The target is the bacterial FAD assembly factor SdhE.

Target sequence: MNQTINDLSRIKWRCRRGTKELDFLLLNYFNQKYKNAPKGDQRIFLDLLELQDPKLIEYFAEPKKIKDSGIQRIISEILGSTEGYLIK

Starting binder: SEKERIKSRIKHNLIMLLLKIQLLKFRIKRMIKQGASEEEVKREINILNSMEETARYLKEILEQ

Predicted complex (target, then binder):
């Protein structure tokens, strides 16, 4: 097992960005998909957590503009794993 | 410049609107999958269309 409980808690903490949209997107994917995701997907998700919030928001806002196909796929999966809701 | 500051605010508003559009699209897909009524889905699609019209308008402003 490459993930310990302490590692998972640290990753979950890093999903909290202070924006309602980002918190929901990242925490929902983490809670539902991350533990059982392929190692490549896990690595991409961790790389996303290192980005600044404006860049993350751009990725989620315009997935089609993302040039890296691996990042585009993961962003699309995070979006698709949510039950979308209206954010005022 | 003032023009550049106005464009920066419009760009920010556009990005947040595009994010909300993505979330609404997935909400609509889930509503259909869960058997929501045609009236409920139509209401959400009308909202989505309005948001996409606004996004198109903002994109046109930024490209001018």

All structures and binding effects described here are computed, not measured.

## Leu23→Phe

Does Leu23→Phe in the starting binder, the first template, help or harm binding?

Prediction: It harms binding. Leu23, in the binder's first helix, rests against the target's Leu25, whereas the mutant cannot be placed reliably. The rigid aromatic ring may fit this spot less well than leucine.

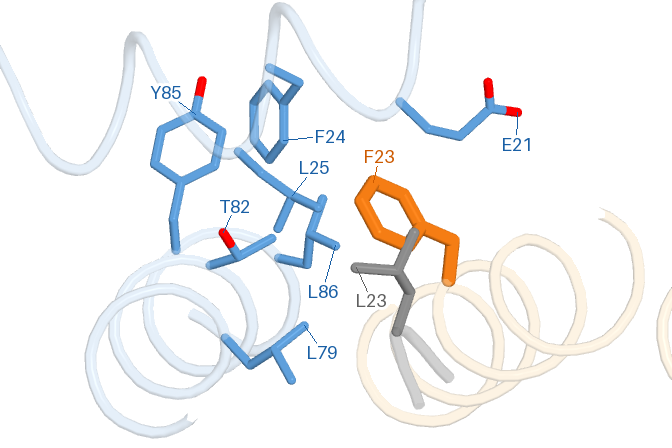
Leu23→Phe near target Glu21, Phe24 and Leu25, with the old side chain gray, the new one orange and target residues blue. Throughout, dashed lines are the polar contacts of just the one model drawn; a bond that most other predictions lack is treated as absent in the text.

## Ile15→Val

What is the binding outcome of Ile15→Val?

Prediction: Essentially unchanged binding, so the template stays. Valine keeps this first-helix position against target Ile57 and also meets target Glu58, while a few contacts shift farther along the helix. Losing one carbon appears to cost little.

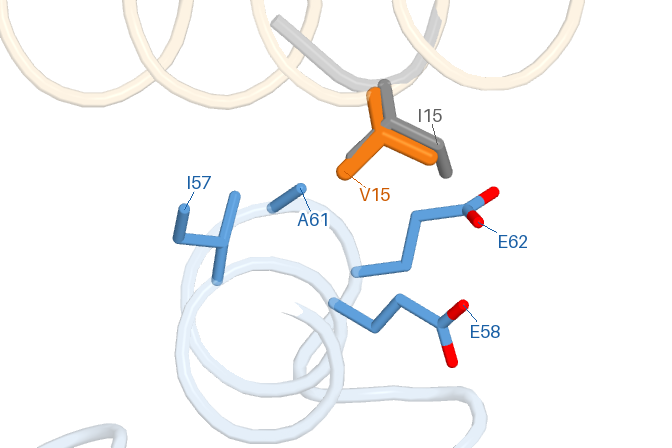
Ile15→Val beside target Ile57, Glu58, Ala61 and Glu62.

## Ile15→Met

Is the Ile15→Met mutant likely to gain or lose affinity?

Prediction: Likely to gain, and it becomes the template. Position 15 trades target Ile57 for Glu58, and binder Arg27 leaves target Gly84. Valine also reaches Glu58, so that contact alone is no explanation; the flexible, unbranched methionine may settle more comfortably here.

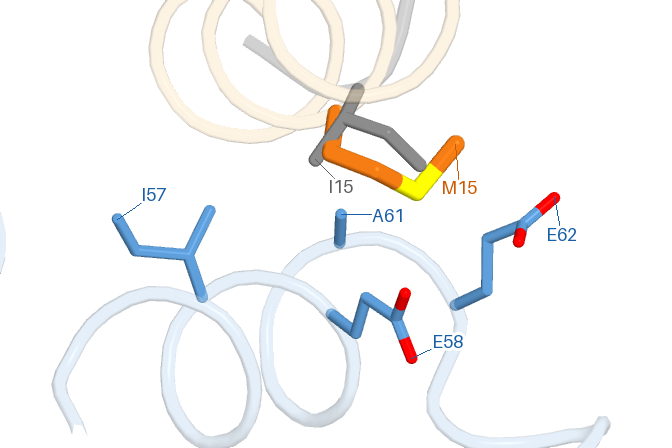
Ile15→Met beside target Ile57, Glu58, Ala61 and Glu62.

## Gln22→Asp

Is it true that Gln22→Asp would impair recognition of the target?

Prediction: True, recognition would be impaired. Gln22, in the binder's first helix, only grazes target Phe60, Ala61, Pro63 and Leu79. Aspartate sits just as loosely and also brushes target Glu62, where its negative charge may be unwelcome.

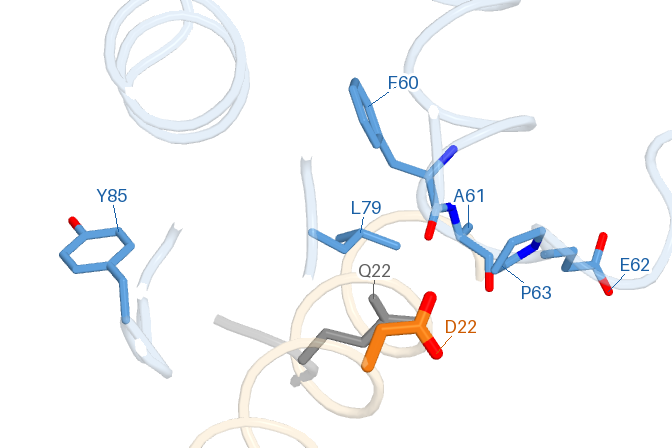
Gln22→Asp near target Phe60, Ala61, Glu62 and Pro63.

## Leu19→Tyr

Is binding preserved, improved or reduced following Leu19→Tyr?

Prediction: Reduced. From the binder's first helix, Leu19 lies against target Glu21 and Phe60. With tyrosine, no convincing complex emerges, perhaps because the larger ring and its polar hydroxyl are hard to accommodate.

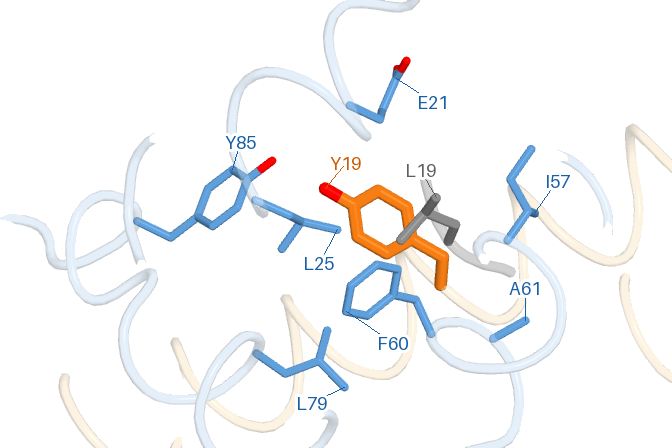
Leu19→Tyr among target Glu21, Leu25, Ile57 and Phe60.

## Lys29→Tyr

Does Lys29→Tyr help or harm binding?

Prediction: Neither, really, and lysine stays. Neither side chain makes a lasting contact with the target from this first-helix position, which probably explains the indifference.

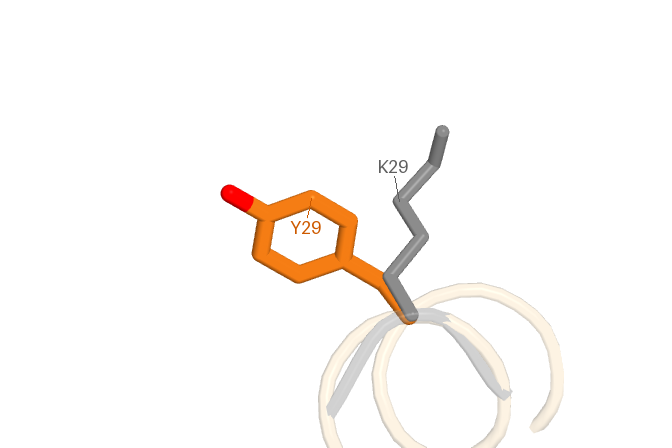
Lys29→Tyr, with the old binder laid onto the new pose and no target residue near enough to draw.

## Leu19→Gly

How does binding fare with Leu19→Gly?

Prediction: It is severely impaired. Glycine removes the side chain that meets target Glu21 and Phe60, and the binder's placement becomes uncertain. Lost hydrophobic packing is a likely cause, and glycine may also loosen the helix.

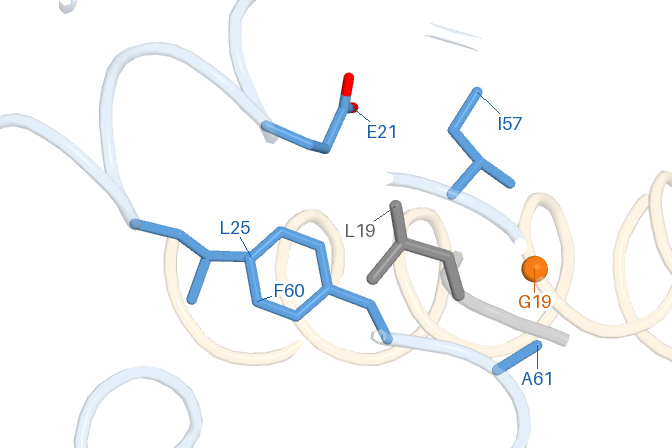
Leu19→Gly among target Glu21, Leu25, Ile57 and Phe60.

## Leu19→Lys

Is the Leu19→Lys mutant likely to gain or lose affinity?

Prediction: Likely to lose a great deal. Lysine could in principle pair with target Glu21, which leucine touches, but no dependable binding arrangement appears. Burying a charge beside target Phe60 probably costs more than such a pairing could repay.

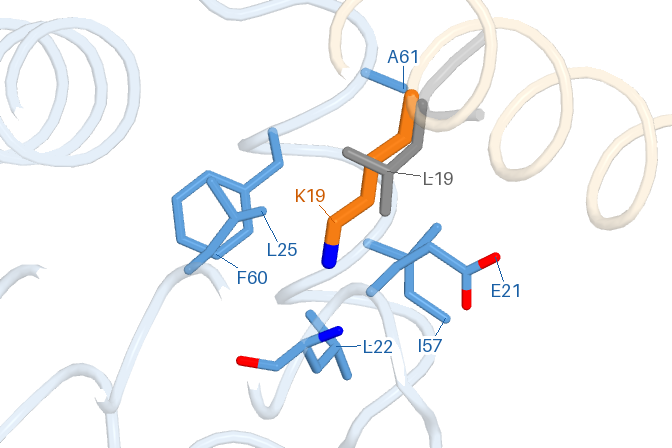
Leu19→Lys laid onto the template's pose, near target Glu21, Leu25 and Phe60.

## Leu19→Asn

Would Leu19→Asn impair recognition of the target?

Prediction: Yes, severely. Leucine's packing against target Glu21 and Phe60 gives way to a poorly defined complex. Asparagine branches like leucine but is smaller and polar, suggesting that this site needs a nonpolar surface as well as a suitable shape.

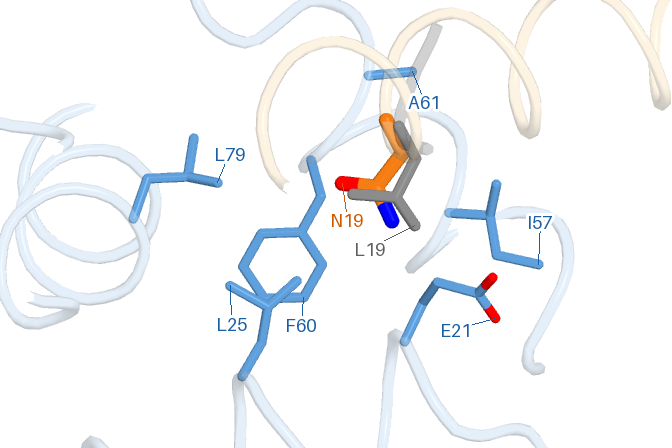
Leu19→Asn laid onto the template's pose, near target Glu21, Ile57 and Phe60.

## Arg30→Ala

Is binding preserved, improved or reduced following Arg30→Ala?

Prediction: Improved, and the mutation joins Met15 in the template. Arg30, late in the binder's first helix, lies against target Glu83 and forms a salt bridge with it. Alanine keeps the packing without the bridge, so the contacts do not explain the gain. A small, helix-favoring residue may simply sit more easily here.

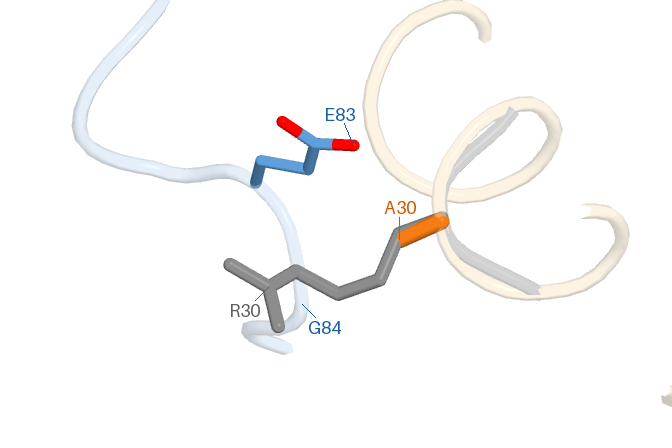
Arg30→Ala beside target Glu83 and Gly84, with the old binder laid onto the new pose.

## Gln22→Asn

Does Gln22→Asn help or harm binding?

Prediction: It helps greatly, and this mutant becomes the template. Where glutamine only skims the surface, asparagine hydrogen-bonds to the backbone of target Phe60 and Ala61. Being one carbon shorter seems to position the amide well. Aspartate has similar reach, but its charged side chain cannot donate hydrogen bonds, which may explain its opposite effect.

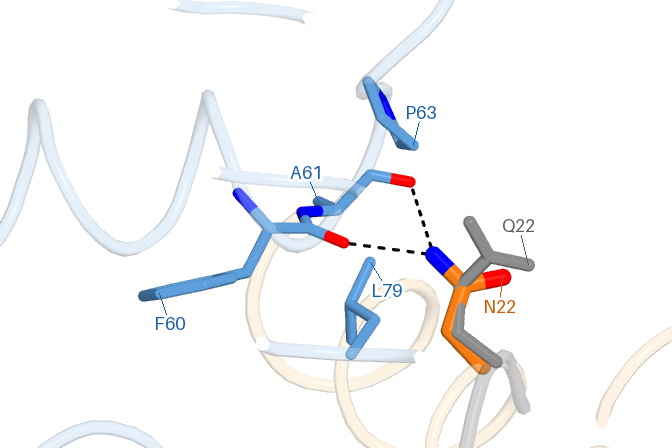
Gln22→Asn near target Phe60, Ala61, Pro63 and Leu79.

## Leu19→Tyr alongside Asn22

With Ala30 and Asn22 now in the template, what is the binding outcome of Leu19→Tyr?

Prediction: Greatly impaired binding. Binder Leu19 now nestles among target Glu21, Leu25, Ile57, Phe60 and Ala61, and the tyrosine mutant again lacks a trustworthy fit. The gains elsewhere apparently cannot offset a bulky ring in this mostly hydrophobic pocket.

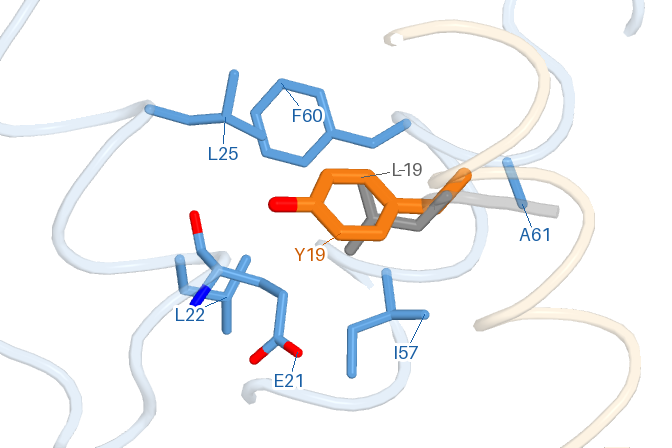
Leu19→Tyr among target Glu21, Leu25, Ile57, Phe60 and Ala61.

## Leu18→Lys

Is the Leu18→Lys mutant likely to gain or lose affinity?

Prediction: Likely neither, so the template keeps leucine. Both side chains reach from the first helix to target Ala61 and Glu62. Lysine adds a salt bridge with Glu62 but also approaches the positive charge of target Lys65, and the two effects may cancel.

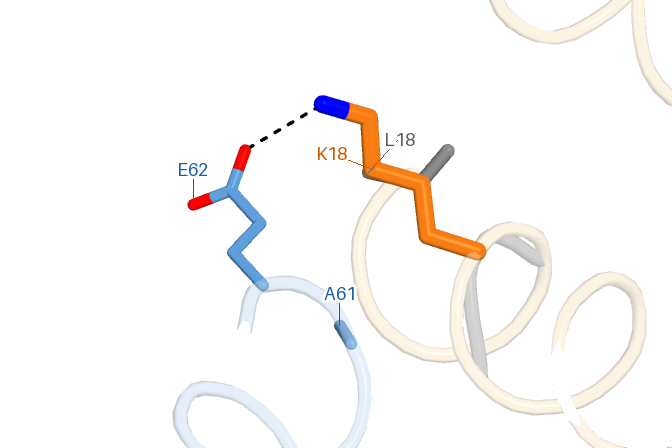
Leu18→Lys beside target Ala61 and Glu62.

## Asn22→Ile

Is it true that Asn22→Ile would impair recognition?

Prediction: True, and by a wide margin. Isoleucine's side chain cannot make asparagine's hydrogen bonds to the backbone of target Phe60 and Ala61, and the mutant has no clear docking position. Hydrophobic bulk seems a poor substitute for the amide.

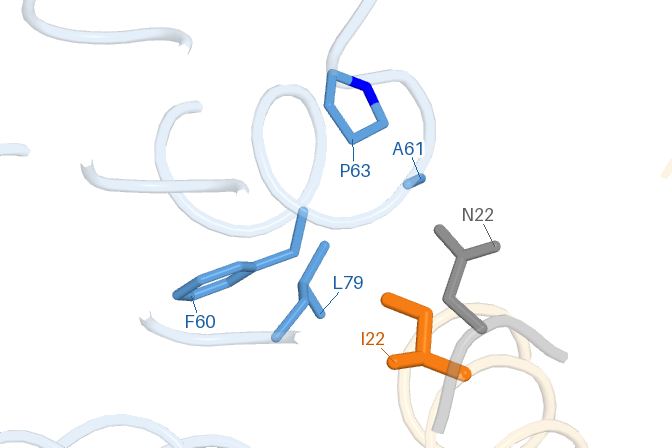
Asn22→Ile near target Phe60, Ala61, Pro63 and Leu79.

## Glu53→Arg

Is binding preserved, improved or reduced following Glu53→Arg?

Prediction: Preserved, and the template is unchanged. Position 53 lies in the binder's second helix, where neither residue consistently touches the target. Binder Phe26 loses its contact with target Glu83, with little apparent consequence.

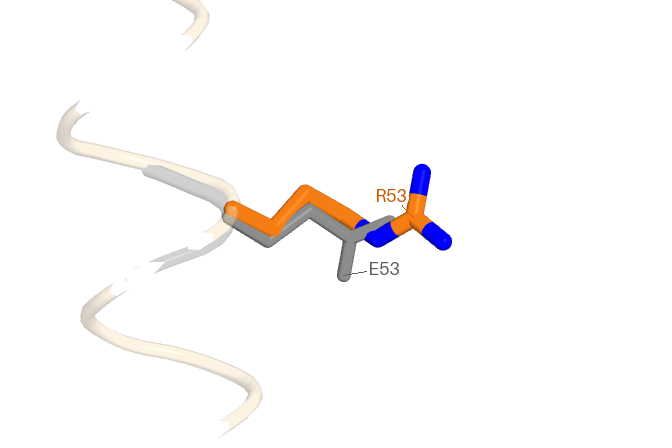
Glu53→Arg, with no target residue close enough to draw.

## Ala30→Ile

Does Ala30→Ile help or harm binding?

Prediction: It harms binding, so alanine stays. Isoleucine still meets target Glu83, but binder Phe26 and Lys29, which both touch that residue in the template, no longer do. The bulkier side chain may hold Glu83 away from them, consistent with alanine also outperforming arginine.

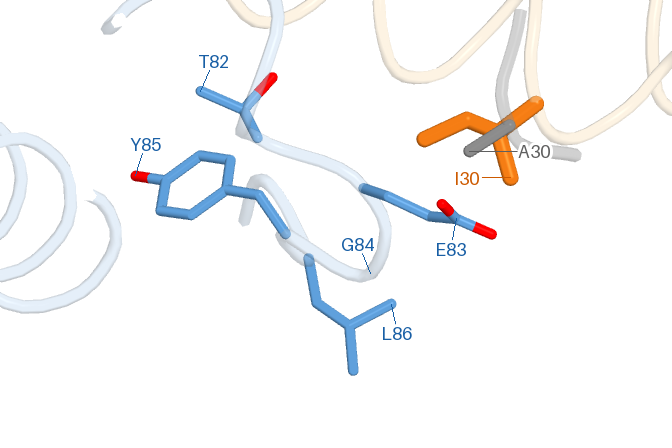
Ala30→Ile near target Thr82, Glu83, Gly84 and Leu86.

## What does SdhE want from a binder?

The best design carries Ile15→Met, Gln22→Asn and Arg30→Ala. It is predicted to bind far better than the starting binder, with a confidently modelled interface.

Its sequence: SEKERIKSRIKHNLMMLLLKINLLKFRIKAMIKQGASEEEVKREINILNSMEETARYLKEILEQ

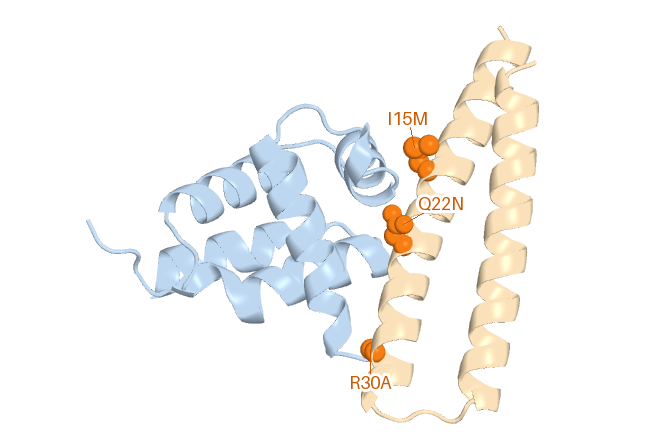
The whole final complex, with the target pale blue, the binder pale orange and the mutated side chains as orange spheres.

The predictions favor an interface carried by the binder's first helix and centered on positions 19 and 22. Position 19 calls for a medium-sized aliphatic side chain, leucine, in the pocket around target Leu25, Ile57 and Phe60. Position 22 calls for asparagine's short, neutral amide, bonded to the backbone of target Phe60 and Ala61.

Around them, the predictions prefer flexible methionine at 15, leucine at 23 against target Glu21, Phe24 and Leu25, and small alanine at 30 against target Glu83. Binder Met16, Lys20, Phe26 and Arg27 add modelled contacts, though no mutant tests them. Positions 18, 29 and 53 each tolerate the one substitution tried, without benefit.

The choices predicted to weaken binding, and so to avoid, are glycine, lysine, asparagine or tyrosine at 19, aspartate or isoleucine at 22, phenylalanine at 23, and bulky side chains at 30.